Mutating a nanobody against a Marinobacterium ribosomal subunit interface protein

The target, a ribosomal subunit interface protein from Marinobacterium (possibly one domain of it): MITAVMFRHGIENPEAMERIRSRLQRLESRSERIRRVDVVLDKVSYAGEPSLNYQCHISFRGTEKRDLDIYADKRQADMAIDDAFDRLNTALKSGLIRRMRKRR

The starting nanobody: QVQLVESGGGLVQTGDSLRLSCAASGRTDSIYYMGWFRQAPGKERELVAAIRWSDGSTYYADFAKGRFTISRDNAKNMLYLRMSSLKPEDTAVYYCAAFSISRSGGDSKVSFYWGQGTQVTVSS

Co-folded model of the target and the binder:
């Protein structure tokens, strides 16, 4: 499994770095067929929004065209990381795979 | 690349103190954080303490506050962890870690480097 972890806008910190690393290690230890996982943590603002959010983007690239992109926006970095990985895990275990097979 | 070598682990008694050391070598100019992590049998690796290399800002896990002190020697590229009031629940393999950053086009790509670990065993 190839991985890349990126931070944008200077928000890197050791707890977030380790949180992402630990989640990636757990993902790899599952018997999923994974080619590449990219994780980007960013601090973003939206038009009309007075406060910034943290956005965690997971780009998952599996074998046999099993590709997913997850975007999680939360007010705290750890929440964005956790929500993004939890949604990825759910998609890999649940009927989302059946919906993707239908589109093939 | 960054190489990390830990030392100072061992068998100690409850209430003892112990000092861990980590020597960093290689492309150390890219180091953004260094820290100590630990892993007990059957548990996940967890942060103990970290220090930002640019300004010396420190981070501690809740269980380490008041008992453990992270410090550095920039001239020697050394990282230290002084552990006091040790308890049996502190028994673990302790890993030195370096998180380096490579900047390209405003993005910061993180690389993780780990030592081989040093065993700390605290007996009652």
């Amino acid at each position: 499994m190839i991985t890349a972890v990126m931070f944008r806008h200077g928000i890197e910190n050791p707890e977030a770095m380790e949180r992402i690393r630990s989640r990636l290690q757990r993902l790899e230890s599952r018997s999923e067929r994974i080619r590449r996982v990219d994780v980007v943590l960013d601090k973003v603002s939206y038009a009309g929004e007075p406060s910034l959010n943290y956005q965690c983007h997971i780009s998952f690239r599996g074998t046999e065209k099993r590709d997913l992109d997850i975007y999680a926006d939360k007010r705290q970095a750890d929440m964005a990381i956790d929500d993004a990985f939890d949604r990825l895990n759910t998609a890999l275990k649940s009927g989302l795979i059946r919906r993707m097979r239908k589109r093939r | 690349q960054v190489q990390l070598v830990e030392s100072g682990g061992g068998l100690v008694q409850t209430g003892d103190s112990l000092r861990l050391s980590c020597a960093a070598s290689g492309r150390t100019d890219s180091i953004y954080y260094m820290g100590w992590f630990r892993q007990a049998p059957g548990k996940e690796r967890e942060l103990v303490a970290a220090i930002r290399w640019s300004d010396g800002s420190t981070y501690y896990a809740d269980f380490a506050k008041g008992r453990f002190t992270i410090s550095r020697d920039n001239a020697k590229n050394m990282l230290y962890l002084r552990m006091s009031s040790l308890k049996p629940e502190d028994t673990a393999v302790y890993y030195c870690a370096a998180f380096s950053i490579s900047r390209s086009g405003g993005d910061s790509k993180v690389s993780f480097y780990w030592g081989q670990g040093t065993q700390v065993t605290v007996s009652s």

All structures and outcomes here came from computational prediction, and none was measured. Residues are numbered sequentially along each chain, not by an antibody scheme.

The site on the target comprised a strand (V5 to R8), a loop containing E12 and N13, and a helical face running from P14 to R26. The nanobody's CDR3 lay along the strand, with S108 and V110 making backbone hydrogen bonds to target F7 and V5, respectively. Binder V110 also rested against target F7 and M17, and the S108 side chain hydrogen bonded to target E12. Salt bridges joined binder R103 to target E12 and binder D107 to target R8.

From CDR1, Y32 and Y33 covered the region where the target's loop entered the helix. Farther along, binder F99 met target M17, binder F112 and W114 met target R21, and framework F37 and E44 reached target E18 and R26. Each mutant was made from, and compared with, the best design so far, called the parent.

For the Y32N/S108I mutant, predicted affinity for the target fell relative to the parent. Binder Y32 had lain against target E12 and M17, while S108 had bonded to target F7 and E12. The mutant could not be placed reliably, so its contacts were unknown. Asparagine offers much less surface than tyrosine, and isoleucine replaces a hydroxyl with branched bulk, so either could have been responsible. The starting design remained the parent.

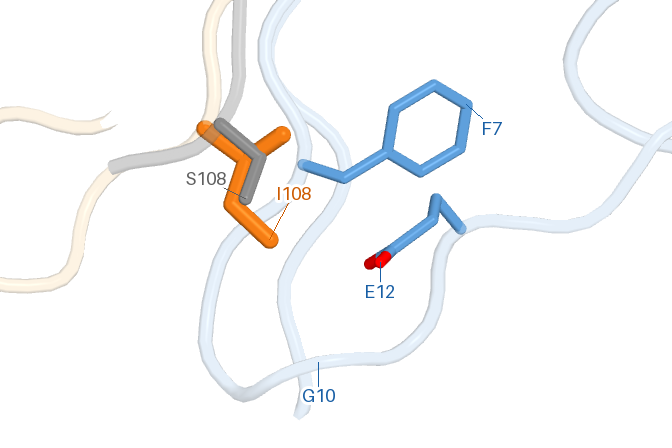
Binder S108I near target F7, G10 and E12, with the old side chain in gray, the new one in orange and target residues in blue. Dashes in these pictures mark polar contacts in a single prediction; some don't hold up in repeat predictions, and the text doesn't count them.

S30T/G106S likely favored complex formation. Binder position 30, in CDR1, had no persistent target contact as either serine or threonine. G106 had none either, but S106 leaned against target H9 and formed a backbone hydrogen bond with it, extending the pairing along CDR3. Target P14 also gained contact with binder Y32 and lost it with Y59. Serine is less flexible than glycine and may have steadied the loop, although its effect was not separated from that of S30T. Both mutations were carried forward.

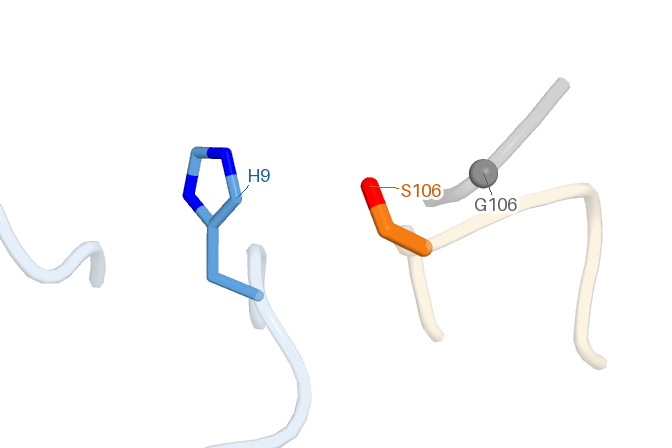
Binder G106S beside target H9.

Following R52Y/S108R, the target was predicted to be bound far worse than by the parent. Binder R52, in CDR2, had only grazed target P14, whereas S108 had paired with the backbone of target F7. No dependable model of the new complex emerged. A long arginine may have been hard to accommodate so close to the strand, but the new tyrosine could also have interfered. Neither mutation was kept.

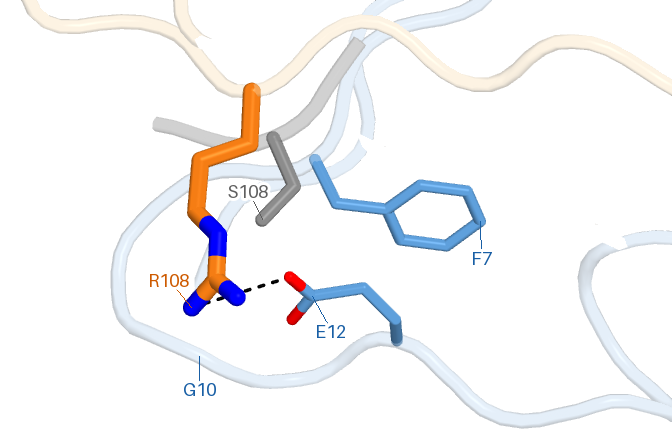
Binder S108R with target F7, G10 and E12.

Introduced into the binder, D29S/Y33L gave a greatly improved predicted affinity. Both positions were in CDR1. Residue 29 made no lasting contact before or after, and L33 sat against target P14 as the tyrosine had. The differences appeared elsewhere: binder Y59 regained target P14, F99 picked up target E18, and I101 eased away from target M17. The smaller leucine may have let the helix settle better against the nanobody, but these modest shifts did not fully explain so large a gain, and D29S also removed a negative charge. This mutant became the parent.

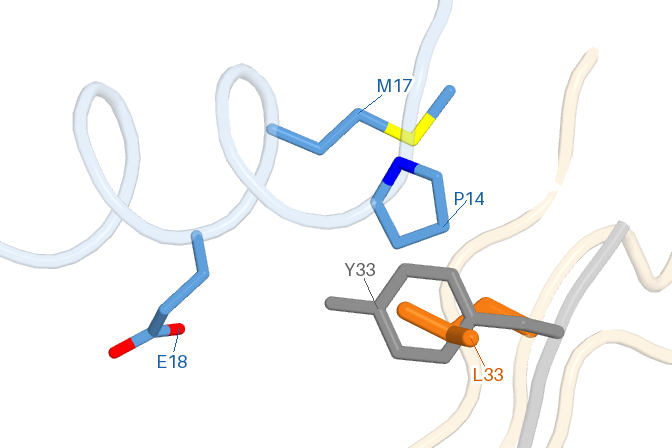
Binder Y33L with target P14, M17 and E18.

As a variant of that parent, L33Y/I101L was predicted to be a much weaker binder. The restored tyrosine still touched target P14. In CDR3, L101 made fuller contact with target E12 and M17, which I101 had only brushed, while framework F37 lost target R21. Closer contact at one position was therefore no guarantee of a better interface. The result fitted a preference for leucine at 33, though I101L may have contributed, and the parent was retained.

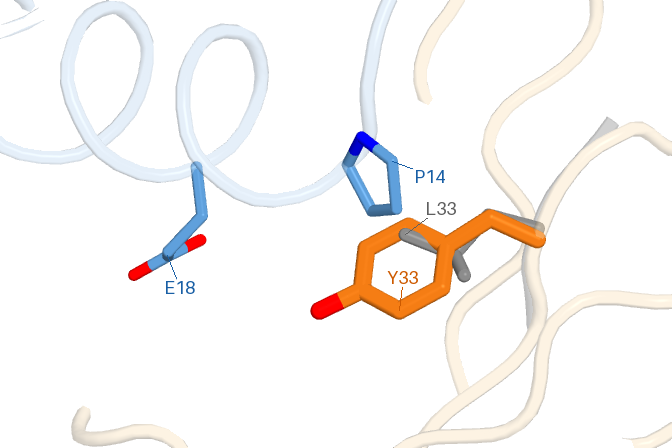
Binder L33Y with target P14 and E18.

For L33W/V110P, computed affinity fell sharply relative to the parent. Binder L33 had rested on target P14, and V110 had combined a backbone hydrogen bond to target V5 with nonpolar contacts to V5, F7 and M17. The mutant's binding geometry was unresolved. Proline lacks a backbone NH and fits poorly into regular strand pairing, while tryptophan may have crowded the start of the target helix. Both were discarded.

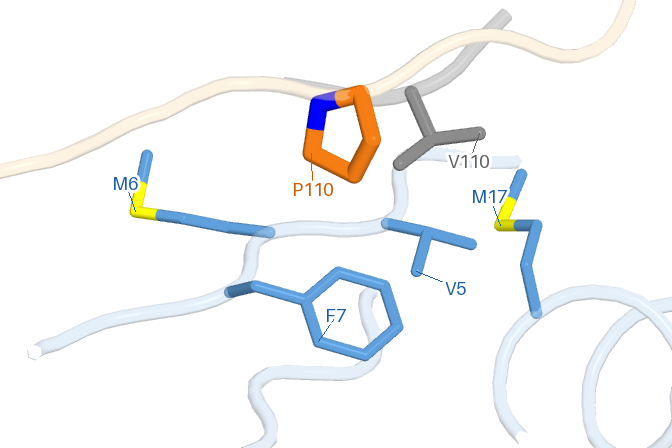
Binder V110P with target V5, M6, F7 and M17.

L33W/S108K likely disfavored complex formation, and by a wide margin. In the parent, L33 had contacted target P14, and S108 had bonded to target F7 and E12. With no trustworthy structure for the mutant, crowding at either position was only a guess. Lysine could in principle have paired with target E12, but the availability of an opposite charge did not rescue this combination. The parent stayed.

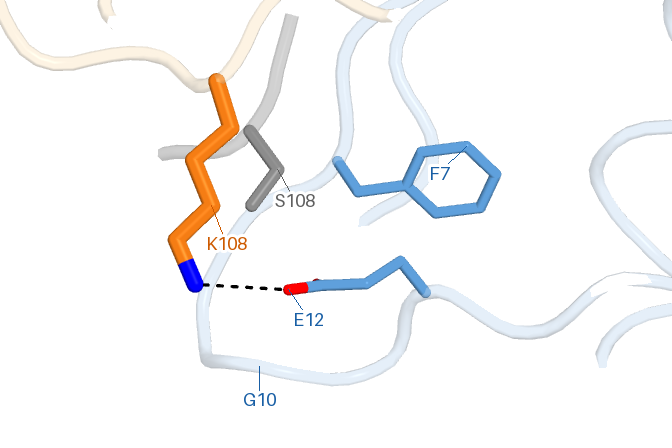
Binder S108K with target F7, G10 and E12.

After Y32R/D107N, the target was expected to be bound much less well than by the parent. Binder Y32 had by now spread across target E12, N13, P14 and M17, with a hydrogen bond to the E12 backbone. Binder D107 had lain against target M6 and R8, forming a salt bridge with the latter. The mutant had no well-defined placement. Asparagine preserved the size of aspartate but removed its charge, and arginine replaced a broad ring with a flexible cation, so both were plausible liabilities. Neither was adopted.

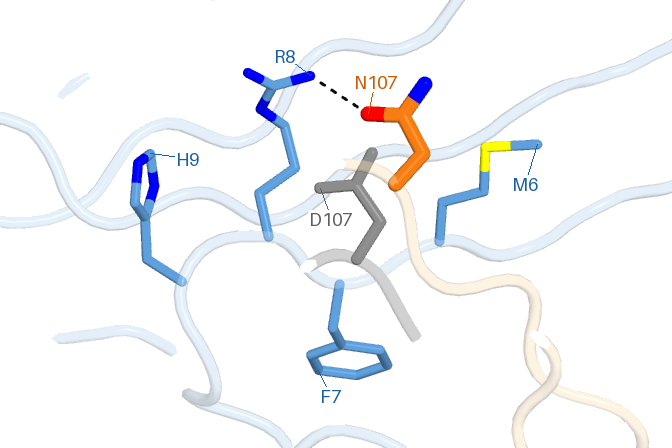
Binder D107N with target M6, F7, R8 and H9.

Putting L33F/I101W into the binder severely compromised its modelled affinity. L33 had been in contact with target P14, and I101 had just skimmed target E12 and M17. Where the new rings would sit could not be established. Both mutations added bulk near the junction of the target's loop and helix, which suggested that light contact there did not necessarily mean spare room. The parent was unchanged.

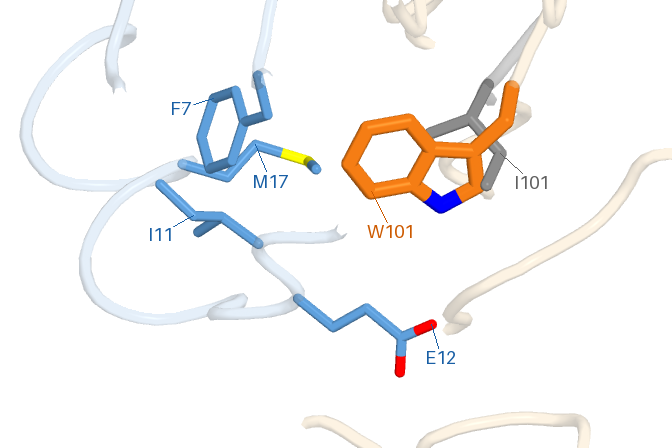
Binder I101W with target F7, I11, E12 and M17.

Compared with the parent, Y59G/S108G was a far weaker binder in the prediction. Binder Y59, in CDR2, had touched target P14, and S108 had bonded to target F7 and E12. The mutant gave no reliable arrangement to inspect. Glycine can still make backbone bonds, but these mutations removed a ring and the serine hydroxyl while adding flexibility, any of which might have mattered. Both were dropped.

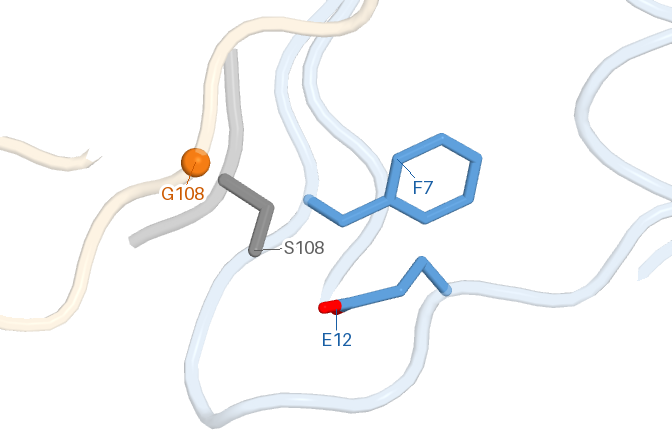
Binder S108G with target F7 and E12.

For the R103K mutant, predicted affinity stayed about level with the parent. Lysine at this CDR3 position preserved the salt bridge to target E12, and binder Y59 gained a contact with target E15. A long, positively charged side chain seemed sufficient here, without any special need for the guanidinium group of arginine. With no clear gain, the parent kept R103.

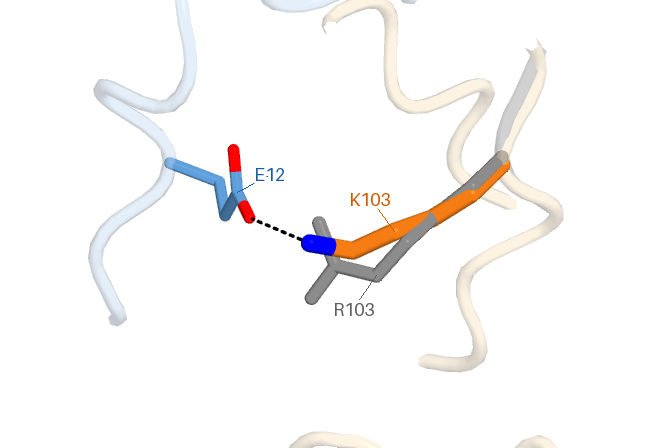
Binder R103K beside target E12.

S108R/K109L likely worked strongly against complex formation. Binder S108 had held target F7 and E12 through hydrogen bonds, while its neighbor K109 had made only glancing contact with target V5 and M6. The new contacts could not be assigned with confidence. Arginine at 108 had now appeared in two poor mutants, making it the more natural suspect, although leucine at 109 was not tested alone. The pair was set aside.

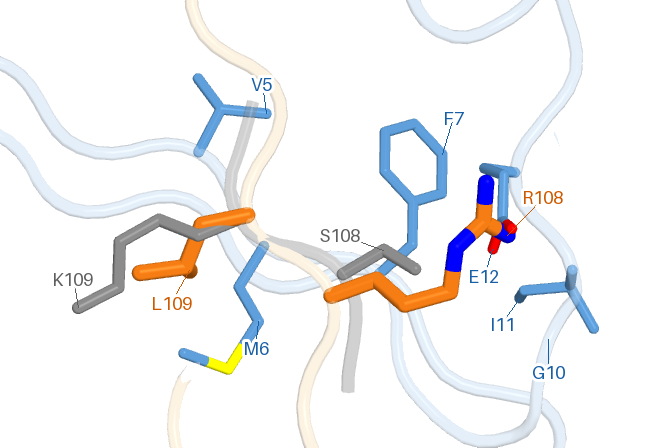
Binder S108R/K109L laid onto the parent's pose, with target V5, M6, F7, G10, I11 and E12.

Following F99I/F112Y, the target was predicted to be bound worse than by the parent. In CDR3, F99 had spanned target M17, E18 and R21, whereas I99 reached only M17. Binder Y112 retained the contacts with target V5 and R21 and added a hydrogen bond to the backbone of target M17, a residue that binder I101 also now engaged. One reading was that these additions failed to make up for lost aromatic coverage of the helix, though burying the new hydroxyl could have carried its own cost. Both phenylalanines stayed.

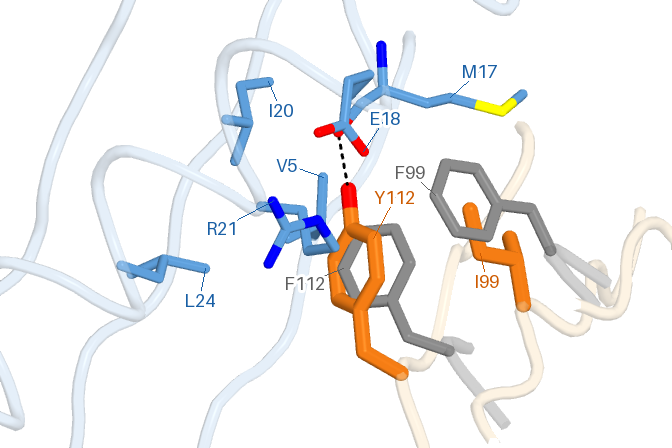
Binder F99I/F112Y with target V5, M17, E18, I20, R21 and L24.

Introduced alone, S108Y gave a badly compromised predicted affinity. The serine had paired with the backbone of target F7 while bonding to target E12, and the tyrosine mutant could not be positioned with any certainty. This time the loss belonged to position 108. Tyrosine also has a hydroxyl, but carries it at the end of a large ring that probably did not fit beside the strand. Together with the earlier mutants, including the glycine one, this suggested a need for both small size and a well-placed polar group. S108 was retained.

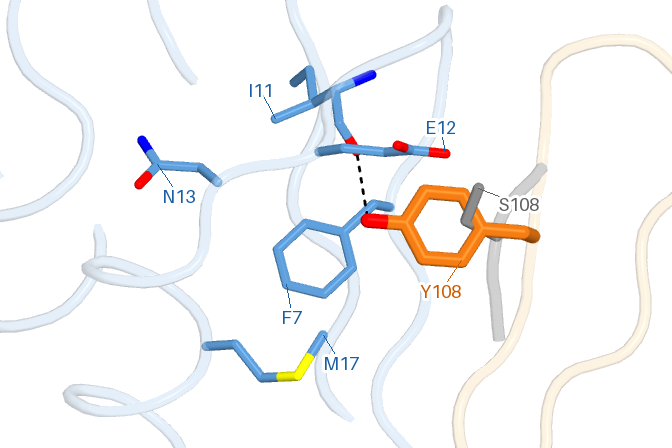
Binder S108Y with target F7, I11, E12, N13 and M17.

As a variant of the parent, L33F/D107P was computed to be a much weaker binder. F33 reached target N13 and M17 as well as P14. P107 still lay against target M6 and R8 but could not form the salt bridge. Elsewhere, binder Y32 lost target P14, F99 lost target E18, and R103 lost its salt bridge to target E12. The missing charge pairs offered one explanation, and displacement of neighbors by the larger ring offered another. Neither mutation went forward.

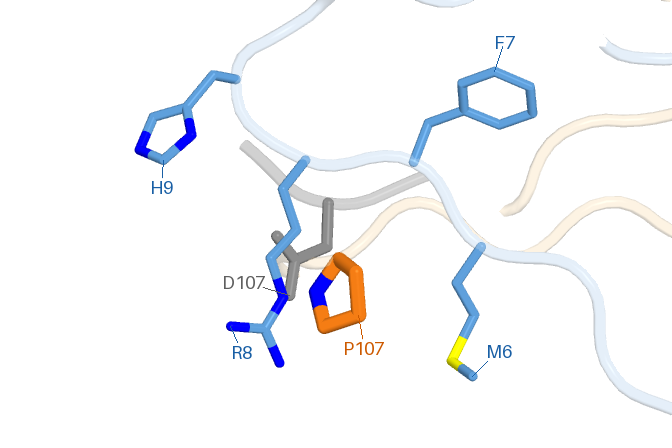
Binder D107P with target M6, F7, R8 and H9.

For R103S, expected affinity dropped steeply relative to the parent. The arginine had formed a salt bridge with target E12, which a short, neutral serine could not reproduce, and no convincing complex was obtained. Set beside the tolerated R103K, this single mutation pointed to a need for a positive charge with enough reach to meet the glutamate. R103 stayed.

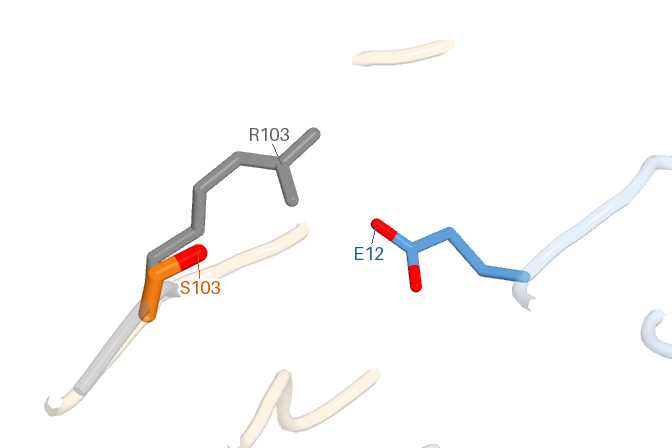
Binder R103S beside target E12.

K109I likely favored complex formation. Where the lysine had scarcely reached target V5 and M6, the isoleucine settled against M6. Side chains alternate faces along a strand, so position 109 could plausibly use a different surface from its neighbors S108 and V110. Isoleucine suits a nonpolar methionine partner, and its branched shape favors an extended backbone, either of which might explain the gain. This mutant became the parent.

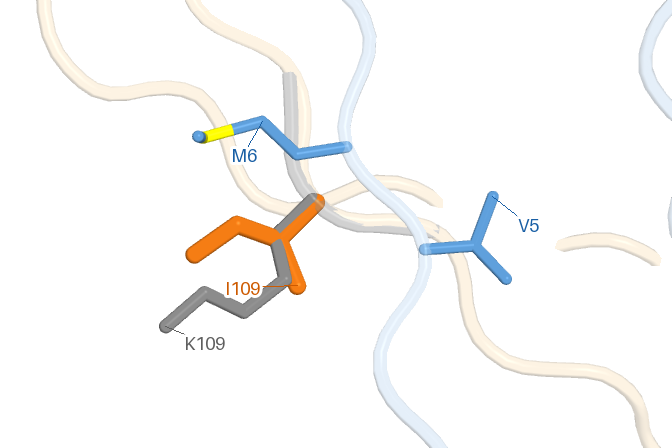
Binder K109I with target V5 and M6.

Following D107F/V110W, the target was predicted to be bound far less well than by the new parent. Binder D107 had contacted target M6 and paired with R8, while V110 had bonded to the backbone of target V5 and nestled among V5, F7 and M17. The mutant's position on the target remained uncertain. Phenylalanine removed the charge, and tryptophan may have overfilled a space suited to valine, but the two effects could not be separated. Both were rejected.

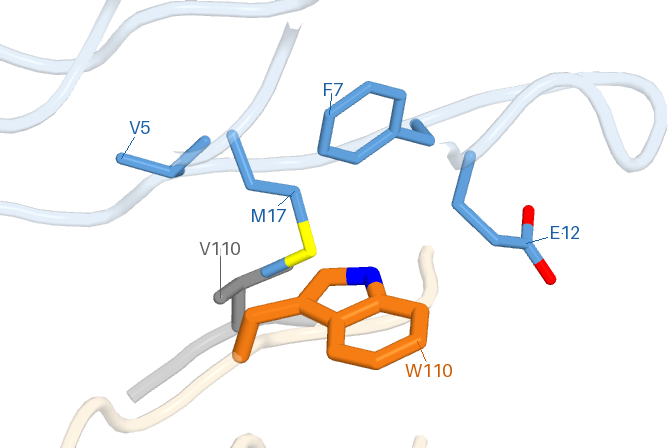
Binder V110W with target V5, F7, E12 and M17.

The best design overall was D29S/S30T/Y33L/G106S/K109I. It was predicted to bind far better than the starting nanobody, and its interface was modelled with confidence.

Its sequence: QVQLVESGGGLVQTGDSLRLSCAASGRTSTIYLMGWFRQAPGKERELVAAIRWSDGSTYYADFAKGRFTISRDNAKNMLYLRMSSLKPEDTAVYYCAAFSISRSGSDSIVSFYWGQGTQVTVSS

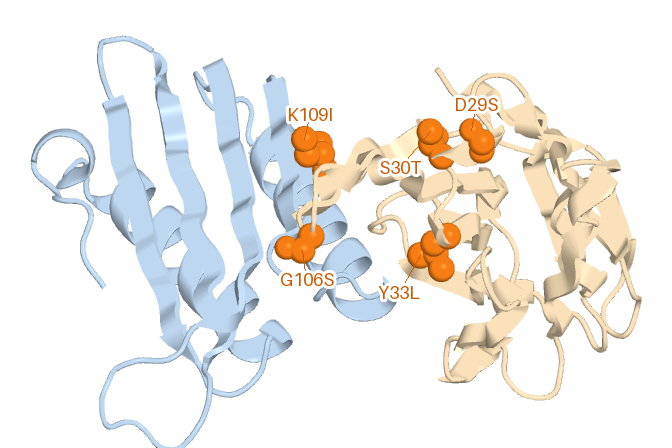
The whole final complex, with the target in pale blue, the binder in pale orange and the side chains that differ from the start as orange spheres.

Against this target, the predictions favored a CDR3 that paired backbone to backbone with the strand and adjoining loop: binder S106 with target H9 and G10, S108 with F7, and V110 with V5. The clearest side-chain preferences, supported by single mutations, were serine at binder 108, arginine or lysine at 103 facing target E12, and isoleucine at 109 against target M6. Paired mutations were also consistent with serine at 106, an acid at 107 for target R8, and a compact hydrophobic residue at 110.

Over the helix and the loop leading into it, the favored design had leucine at binder 33 against target P14, with aromatic Y32, F99 and F112 covering the surface from target E12 to R21. Framework F37, E44 and W114 completed that face but were never varied. The predictions argued against aromatic rings at binder 33, bulky residues or glycine at 108, proline or large rings at 107 and 110, and removing the charges that met target E12 and R8. Apart from S108Y and R103S, those warnings rested on mutations made in pairs.